Researcher: An aspartate sits in a loop beside a patch of hydrophobic strand residues on preprotein translocase subunit YajC from Pediococcus. That site is the target of an 87-residue minibinder.

The target sequence, which may be one domain of the protein, is: MRNAQEKLQRFYNSLSTGDTIVLSDGIKGQITGIDGEFYKVRIAENVEVELNKFGIVNKLGDSK

The starting binder is: MSESEEEELERVINEIARAFVRQAKERGVSIKVYEEKLREADKGPWVEIVLPDLGGPPEEGMYMIFKMPREVAKRALKKAIKEIKAQ

Folding the sequences together gives this model.
């Protein structure tokens, strides 16, 4: 069995631009860019935020 | 800004405000943190908010860093502060 840290690292490594994700507070958004430890996420048509990986808790279905 | 874009923006601001209220209620974030960030918001085009990790595995020293446009931050902070004070 793999430990929780390895499972989380594989999750973070799976994230790519175009993915629809859920933030730790339940807000949905789409990854528009990844720059080092920071993710750019569009959460509304004209709103883009930046957060570190600890703010991302889930990836929804396919990338669409 | 179109009416559709403003409706989407307001929804997102409400979601962020709700998240800030939950942080105060569940993770012990002081309302003073939000008040300070609101006072500082006009210092630049972005507001950076550092919060305890809400949804990841617990580890000491792990924090969510959340950067958002100033106007989004100001609107969400105002709503959250108002809601926290109403409780």
């Amino acid at each position: 069995m793999r430990n929780a840290q390895e499972k989380l690292q594989r999750f973070y490594n799976s994230l790519s631009t175009g993915d629809t994700i859920v933030l730790s507070d339940g807000i949905k958004g789409q990854i528009t860019g990844i720059d080092g430890e920071f993710y750019k996420v569009r959460i509304a048509e004209n709103v883009e935020v930046e957060l570190n990986k600890f703010g991302i808790v889930n990836k929804l279905g396919d990338s669409k | 800004m179109s009416e559709s874009e403003e409706e989407e923006l307001e929804r997102v601001i409400n979601e962020i405000a709700r998240a800030f209220v939950r942080q105060a209620k569940e993770r012990g974030v002081s309302i003073k943190v939000y008040e300070e960030k609101l006072r500082e918001a006009d210092k630049g085009p972005w507001v950076e908010i550092v919060l305890p990790d809400l949804g990841g595995p617990p580890e000491e020293g792990m924090y969510m860093i959340f950067k958002m446009p100033r106007e989004v931050a100001k609107r969400a902070l105002k709503k959250a502060i108002k809601e926290i004070k109403a409780q």

Modeller: All the structures and binding outcomes here are computed predictions, and none comes from an assay. Each variant is built on the best design so far and compared with it, and changes carry forward only when the variant ranks better.

Researcher: What does I16L do in the binder's first helix?

Modeller: It ranks about the same. Ile16 only grazes target Ile27 and Ile43, while leucine rests against Ile27. Some binder strand contacts also shift, but exchanging these similar hydrophobic side chains brings no net advantage.

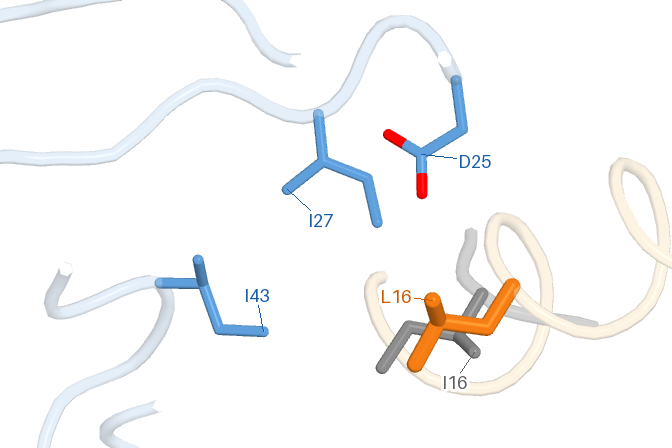
I16L is shown with the old side chain in gray, the new one in orange, and target Asp25, Ile27 and Ile43 in blue. In every panel, a dashed line is a polar contact in that particular model; the text counts only contacts that most of the models share.

Researcher: And Q23R, further along that helix?

Modeller: That is a predicted gain, and it carries forward. Gln23 has no consistent target contact, whereas arginine forms a hydrogen bond to target Ser24 and a salt bridge with Asp25. Its length and positive charge appear well suited to reaching this acidic loop.

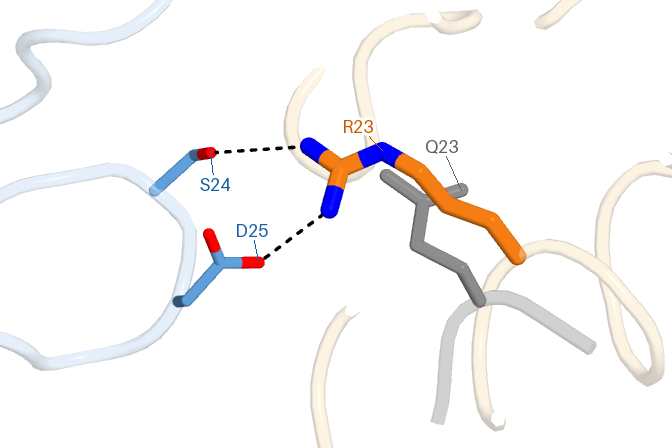
Q23R is shown with target Ser24 and Asp25.

Researcher: How about E5A, near the start of the helix?

Modeller: The ranking is essentially unchanged. Binder Glu5 lies against target Glu45, placing two negative charges close together. Alanine removes both the repulsion and the contact, and those effects may cancel.

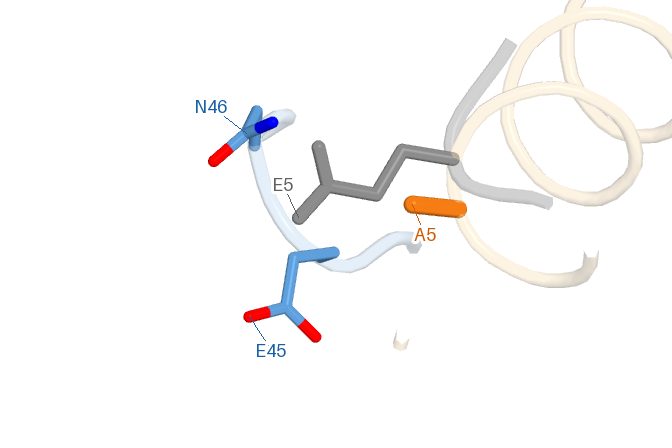
E5A is shown with target Glu45 and Asn46.

Researcher: What follows from P57E, in a binder loop?

Modeller: It ranks level with the best design so far. Neither proline nor glutamate keeps a regular contact with the target in this comparison, so the added charge has no evident partner.

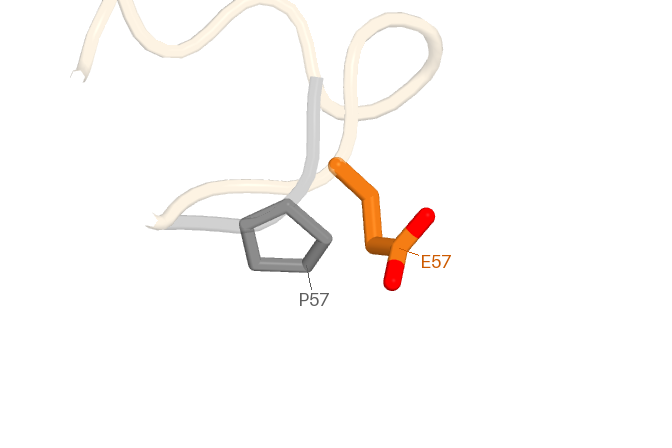
P57E is shown with no target residue close enough to draw.

Researcher: What about F66R, in the binder's second strand?

Modeller: It ranks worse. Phe66 rests on target Val49, while arginine instead forms a salt bridge with target Asp25. New contacts appear elsewhere, though binder Lys67 loses its contact with target Phe38. Placing a charge beside the hydrophobic patch probably costs more than the salt bridge returns.

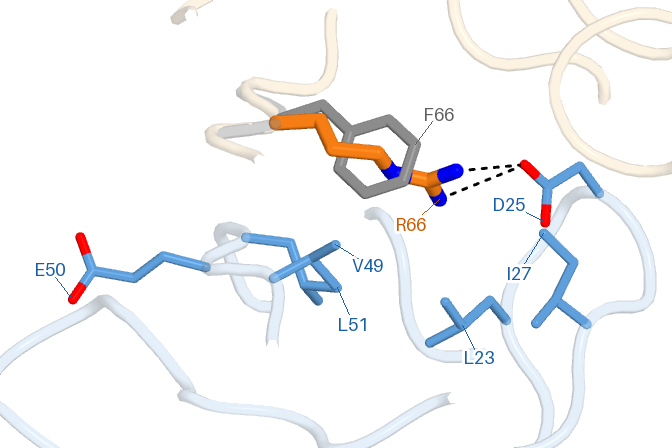
F66R is shown with target Leu23, Asp25, Ile27, Val49, Glu50 and Leu51.

Researcher: Back in the first helix, how does A19S fare?

Modeller: There is no clear gain or loss. Alanine and serine both sit against target Asp25, so a small polar side chain seems tolerated. A new hydrogen bond from binder Asp53 to target Ser24 makes no apparent difference.

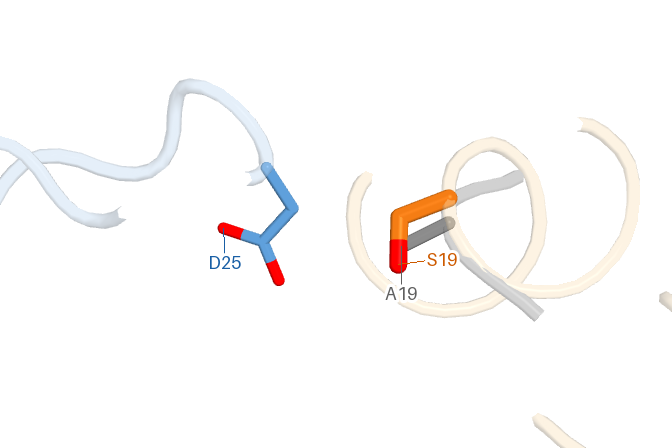
A19S is shown with target Asp25.

Researcher: And E3K, near the binder's amino terminus?

Modeller: The ranking holds steady. Neither side chain at this loop position engages the target, which probably explains why reversing the charge matters so little.

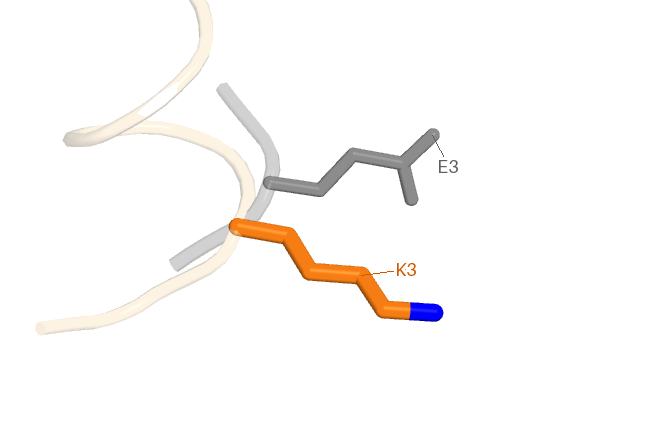
E3K is shown with no target residue near enough to include.

Researcher: What happens with F66I in the second strand?

Modeller: This variant ranks better and becomes the best design so far. Phenylalanine contacts target Val49, while isoleucine contacts both Val49 and Leu51. Unlike arginine, it keeps the position hydrophobic, and its compact, branched shape may fit the patch better than a ring. Isoleucine is also generally comfortable in strands.

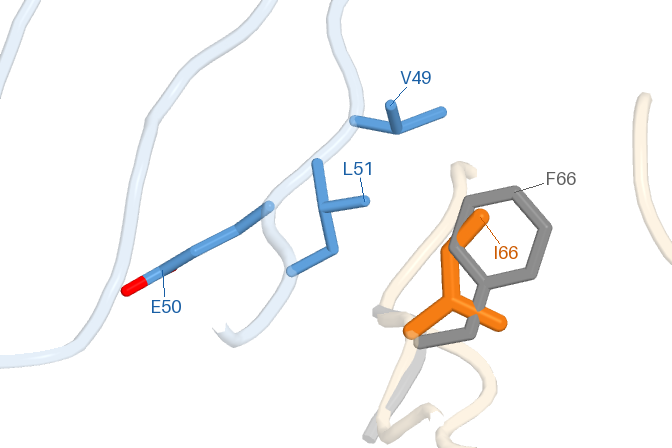
F66I is shown with target Val49, Glu50 and Leu51.

Researcher: How does the binder loop change D53F compare?

Modeller: It comes out about even. Asp53 only brushes target Ser24, Phe54 and Val57. Phenylalanine settles against Val57, but that added hydrophobic contact is apparently not enough to matter.

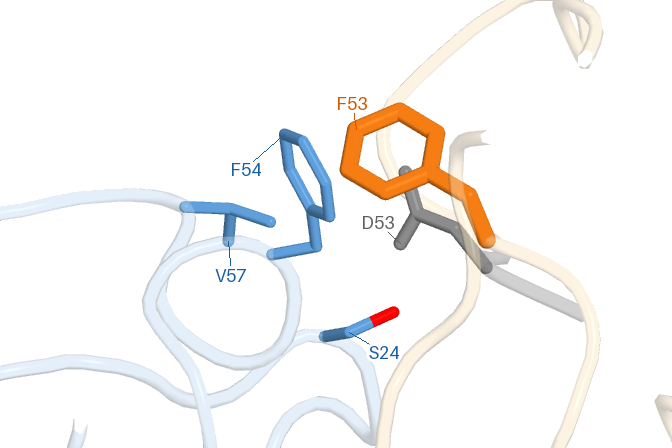
D53F is shown with target Ser24, Phe54 and Val57.

Researcher: What does E8I do in the first helix?

Modeller: It gives a predicted loss. Both side chains touch target Ala44, but only glutamate hydrogen-bonds to the backbone of target Glu45. That bond seems to be worth more than relief from the repulsion between the two glutamates.

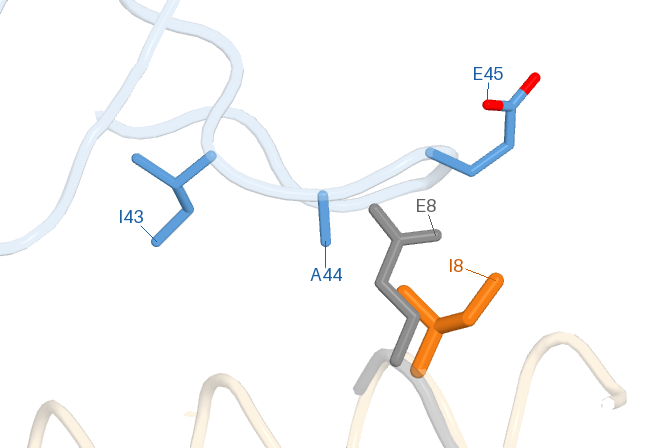
E8I is shown with target Ile43, Ala44 and Glu45.

Researcher: Suppose I16K in the helix comes together with K67R in the strand?

Modeller: The pair leaves the ranking about where it is. Lys16 keeps the contact with target Ile27 and adds a salt bridge to Asp25. Arg67 retains the backbone hydrogen bond to target Glu50, adding a salt bridge to it and packing against it and Phe38. However, binder Tyr63 loses its backbone hydrogen bond to target Asn52. This variant cannot separate the effects of the two changes.

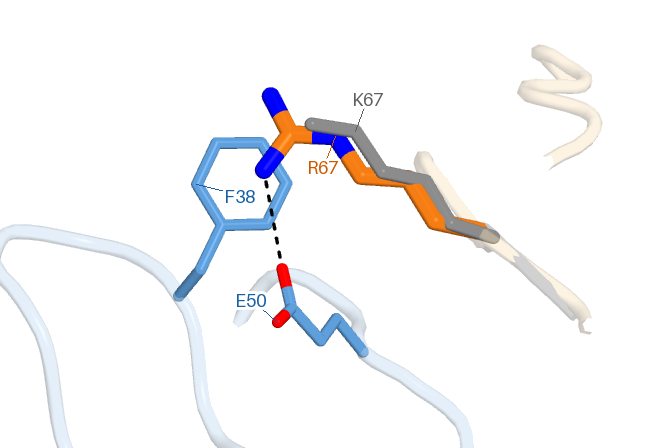
K67R is shown with target Phe38 and Glu50.

Researcher: And I16Y alone?

Modeller: Tyrosine ranks worse. Ile16 lies against target Ile27, and tyrosine extends that contact to Asp25 and Ile43, so the contacts alone do not explain the loss. Since leucine is tolerated, as is lysine in the paired variant, the rigid ring may simply be too bulky here.

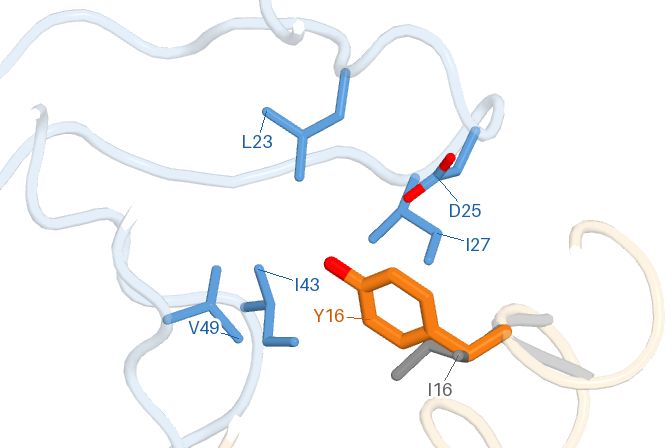
I16Y is shown with target Leu23, Asp25, Ile27, Ile43 and Val49.

Researcher: Returning to the binder loop, what about D53L?

Modeller: A predicted gain results, so Leu53 stays. Where aspartate skims the surface, leucine leans on target Phe54. The backbone of binder Leu54 gains a hydrogen bond to target Ser24, while binder Arg23 loses its own bond to that serine. Phenylalanine at position 53 brings no gain, so leucine's shape or the loop's adjustment probably matters beyond removing the charge.

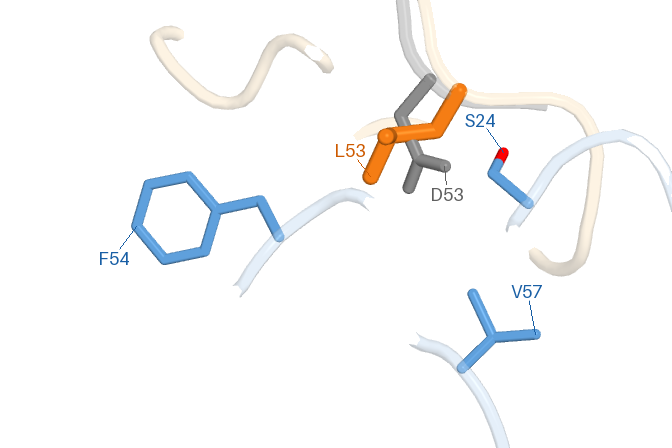
D53L is shown with target Ser24, Phe54 and Val57.

Researcher: How do L9K in the first helix and I66L in the strand fare together?

Modeller: They rank better, and both carry forward. Leu9 hardly reaches target Val47, whereas lysine lies along Asn46 and Val47, plausibly using its hydrocarbon stem while its charge stays exposed. Leu66 keeps the contact with target Val49 but gives up Leu51. Binder Met64 also gains contact with target Asp25, and binder Lys67 with target Glu50. Neither change can take the credit alone.

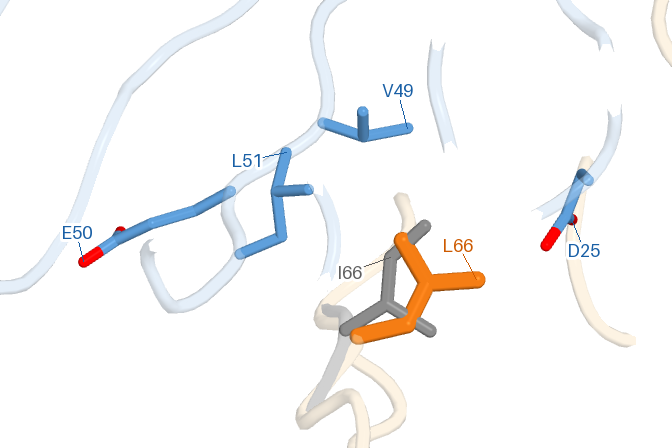
I66L is shown with target Asp25, Val49, Glu50 and Leu51.

Researcher: What does K67H do at the neighbouring strand position?

Modeller: It makes no appreciable difference to the ranking. Histidine replaces lysine's salt bridge to target Glu50 with a hydrogen bond and adds contact with target Phe38. The backbone bond to Glu50 persists and may matter more than the charge.

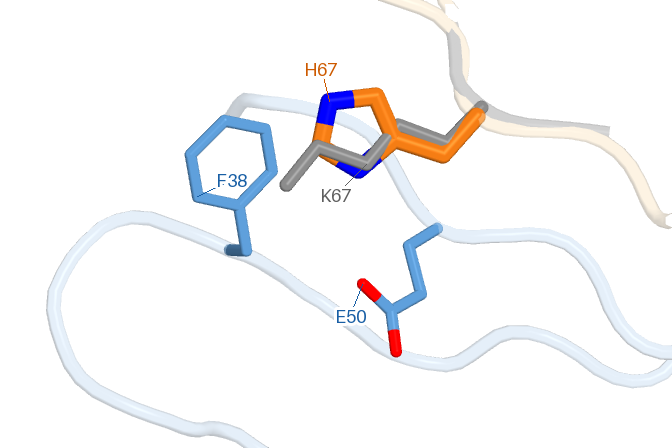
K67H is shown with target Phe38 and Glu50.

Researcher: And A19K, in the first helix?

Modeller: The result is a predicted loss. Lysine touches target Asp25, as alanine does, and adds a hydrogen bond to its backbone, but forms no salt bridge. Binder Met64 meanwhile loses contact with that aspartate. Given that serine is tolerated, a long side chain may crowd this spot.

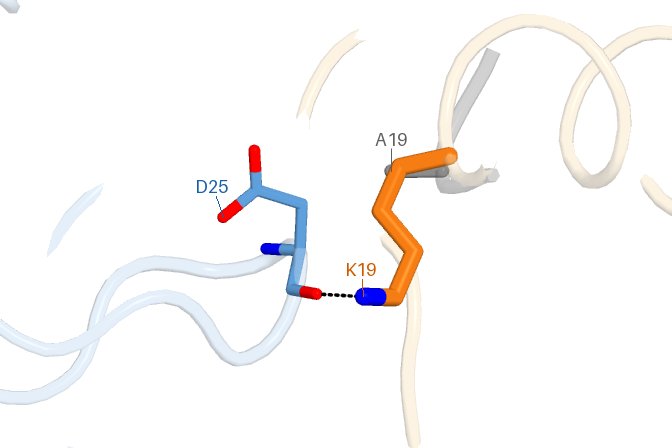
A19K is shown with target Asp25.

Researcher: How about E59K, in the binder loop?

Modeller: The two designs rank much alike. Glu59 makes only glancing contact with target Gln5, and lysine has no lasting partner, so little seems to be at stake.

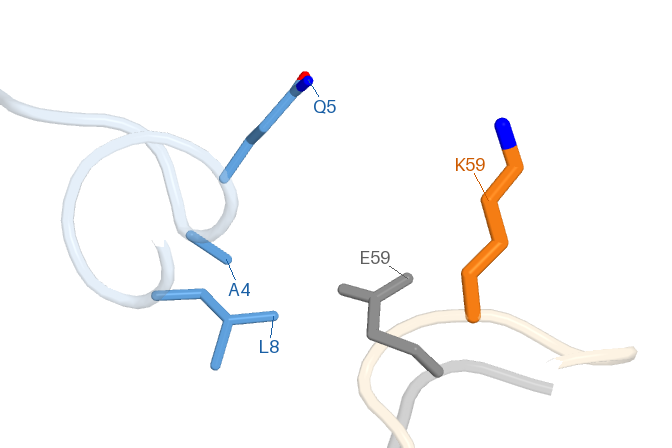
E59K is shown with target Ala4, Gln5 and Leu8.

Researcher: What does K67R do by itself?

Modeller: It is effectively a tie. Arginine preserves lysine's backbone bond, packing and salt bridge with target Glu50, and also touches target Phe38. As with histidine, that extra contact yields no evident benefit.

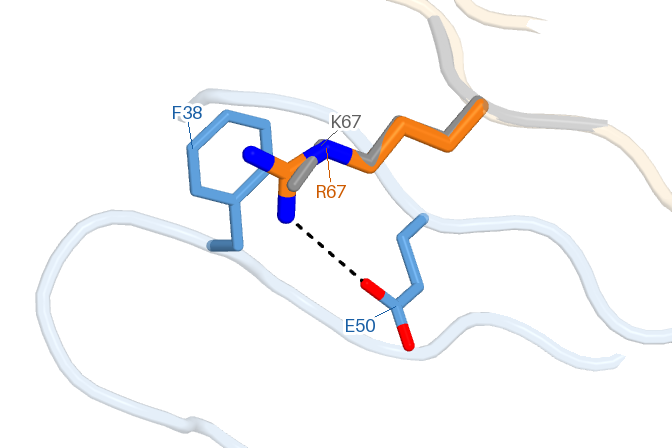
K67R is shown with target Phe38 and Glu50.

Researcher: Which design is best overall?

Modeller: The one carrying L9K, Q23R, D53L and F66L relative to the start. It ranks far better than the starting design, and its interface is predicted with confidence.

Its sequence is: MSESEEEEKERVINEIARAFVRRAKERGVSIKVYEEKLREADKGPWVEIVLPLLGGPPEEGMYMILKMPREVAKRALKKAIKEIKAQ

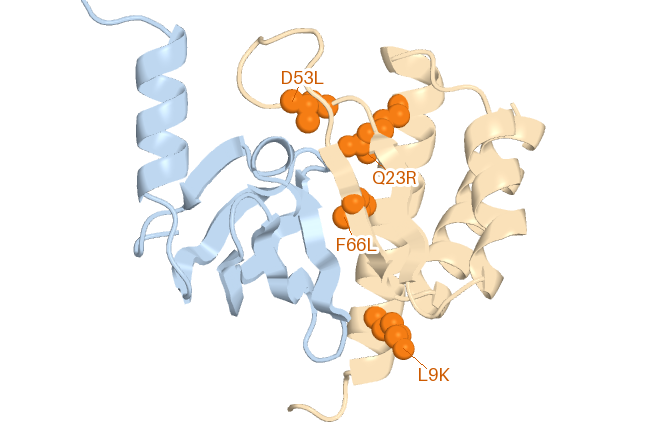
The whole final complex is shown with the target in pale blue, the binder in pale orange, and side chains that differ from the start as orange spheres.

Researcher: So what does this target want from a binder?

Modeller: The predictions favor a binder strand paired with the target's, through backbone bonds from Ile65 to target Asn52 and from Lys67 to target Glu50. Position 67 accepts lysine, arginine or histidine. Position 66 does best with an aliphatic side chain, isoleucine or leucine, against target Val49, with binder Met64 and Met68 extending the hydrophobic cover.

Along the binder's first helix, they favor Glu8 for its bond to the backbone of target Glu45, and Arg23 for its salt bridge to target Asp25. Between them, Val12 and Ile16 supply hydrophobic packing, and position 19 is best kept small. Lys9 is supported only in combination with Leu66. In the binder loop, leucine is preferred at 53, although its contact with target Phe54 is not a steady feature of the final interface.

The changes to avoid in the binder are arginine at 66, tyrosine at 16, lysine at 19 and removal of the hydrogen bond at 8. Target Asp25 appears to reward a positive charge that reaches it from position 23, where the surrounding packing stays intact.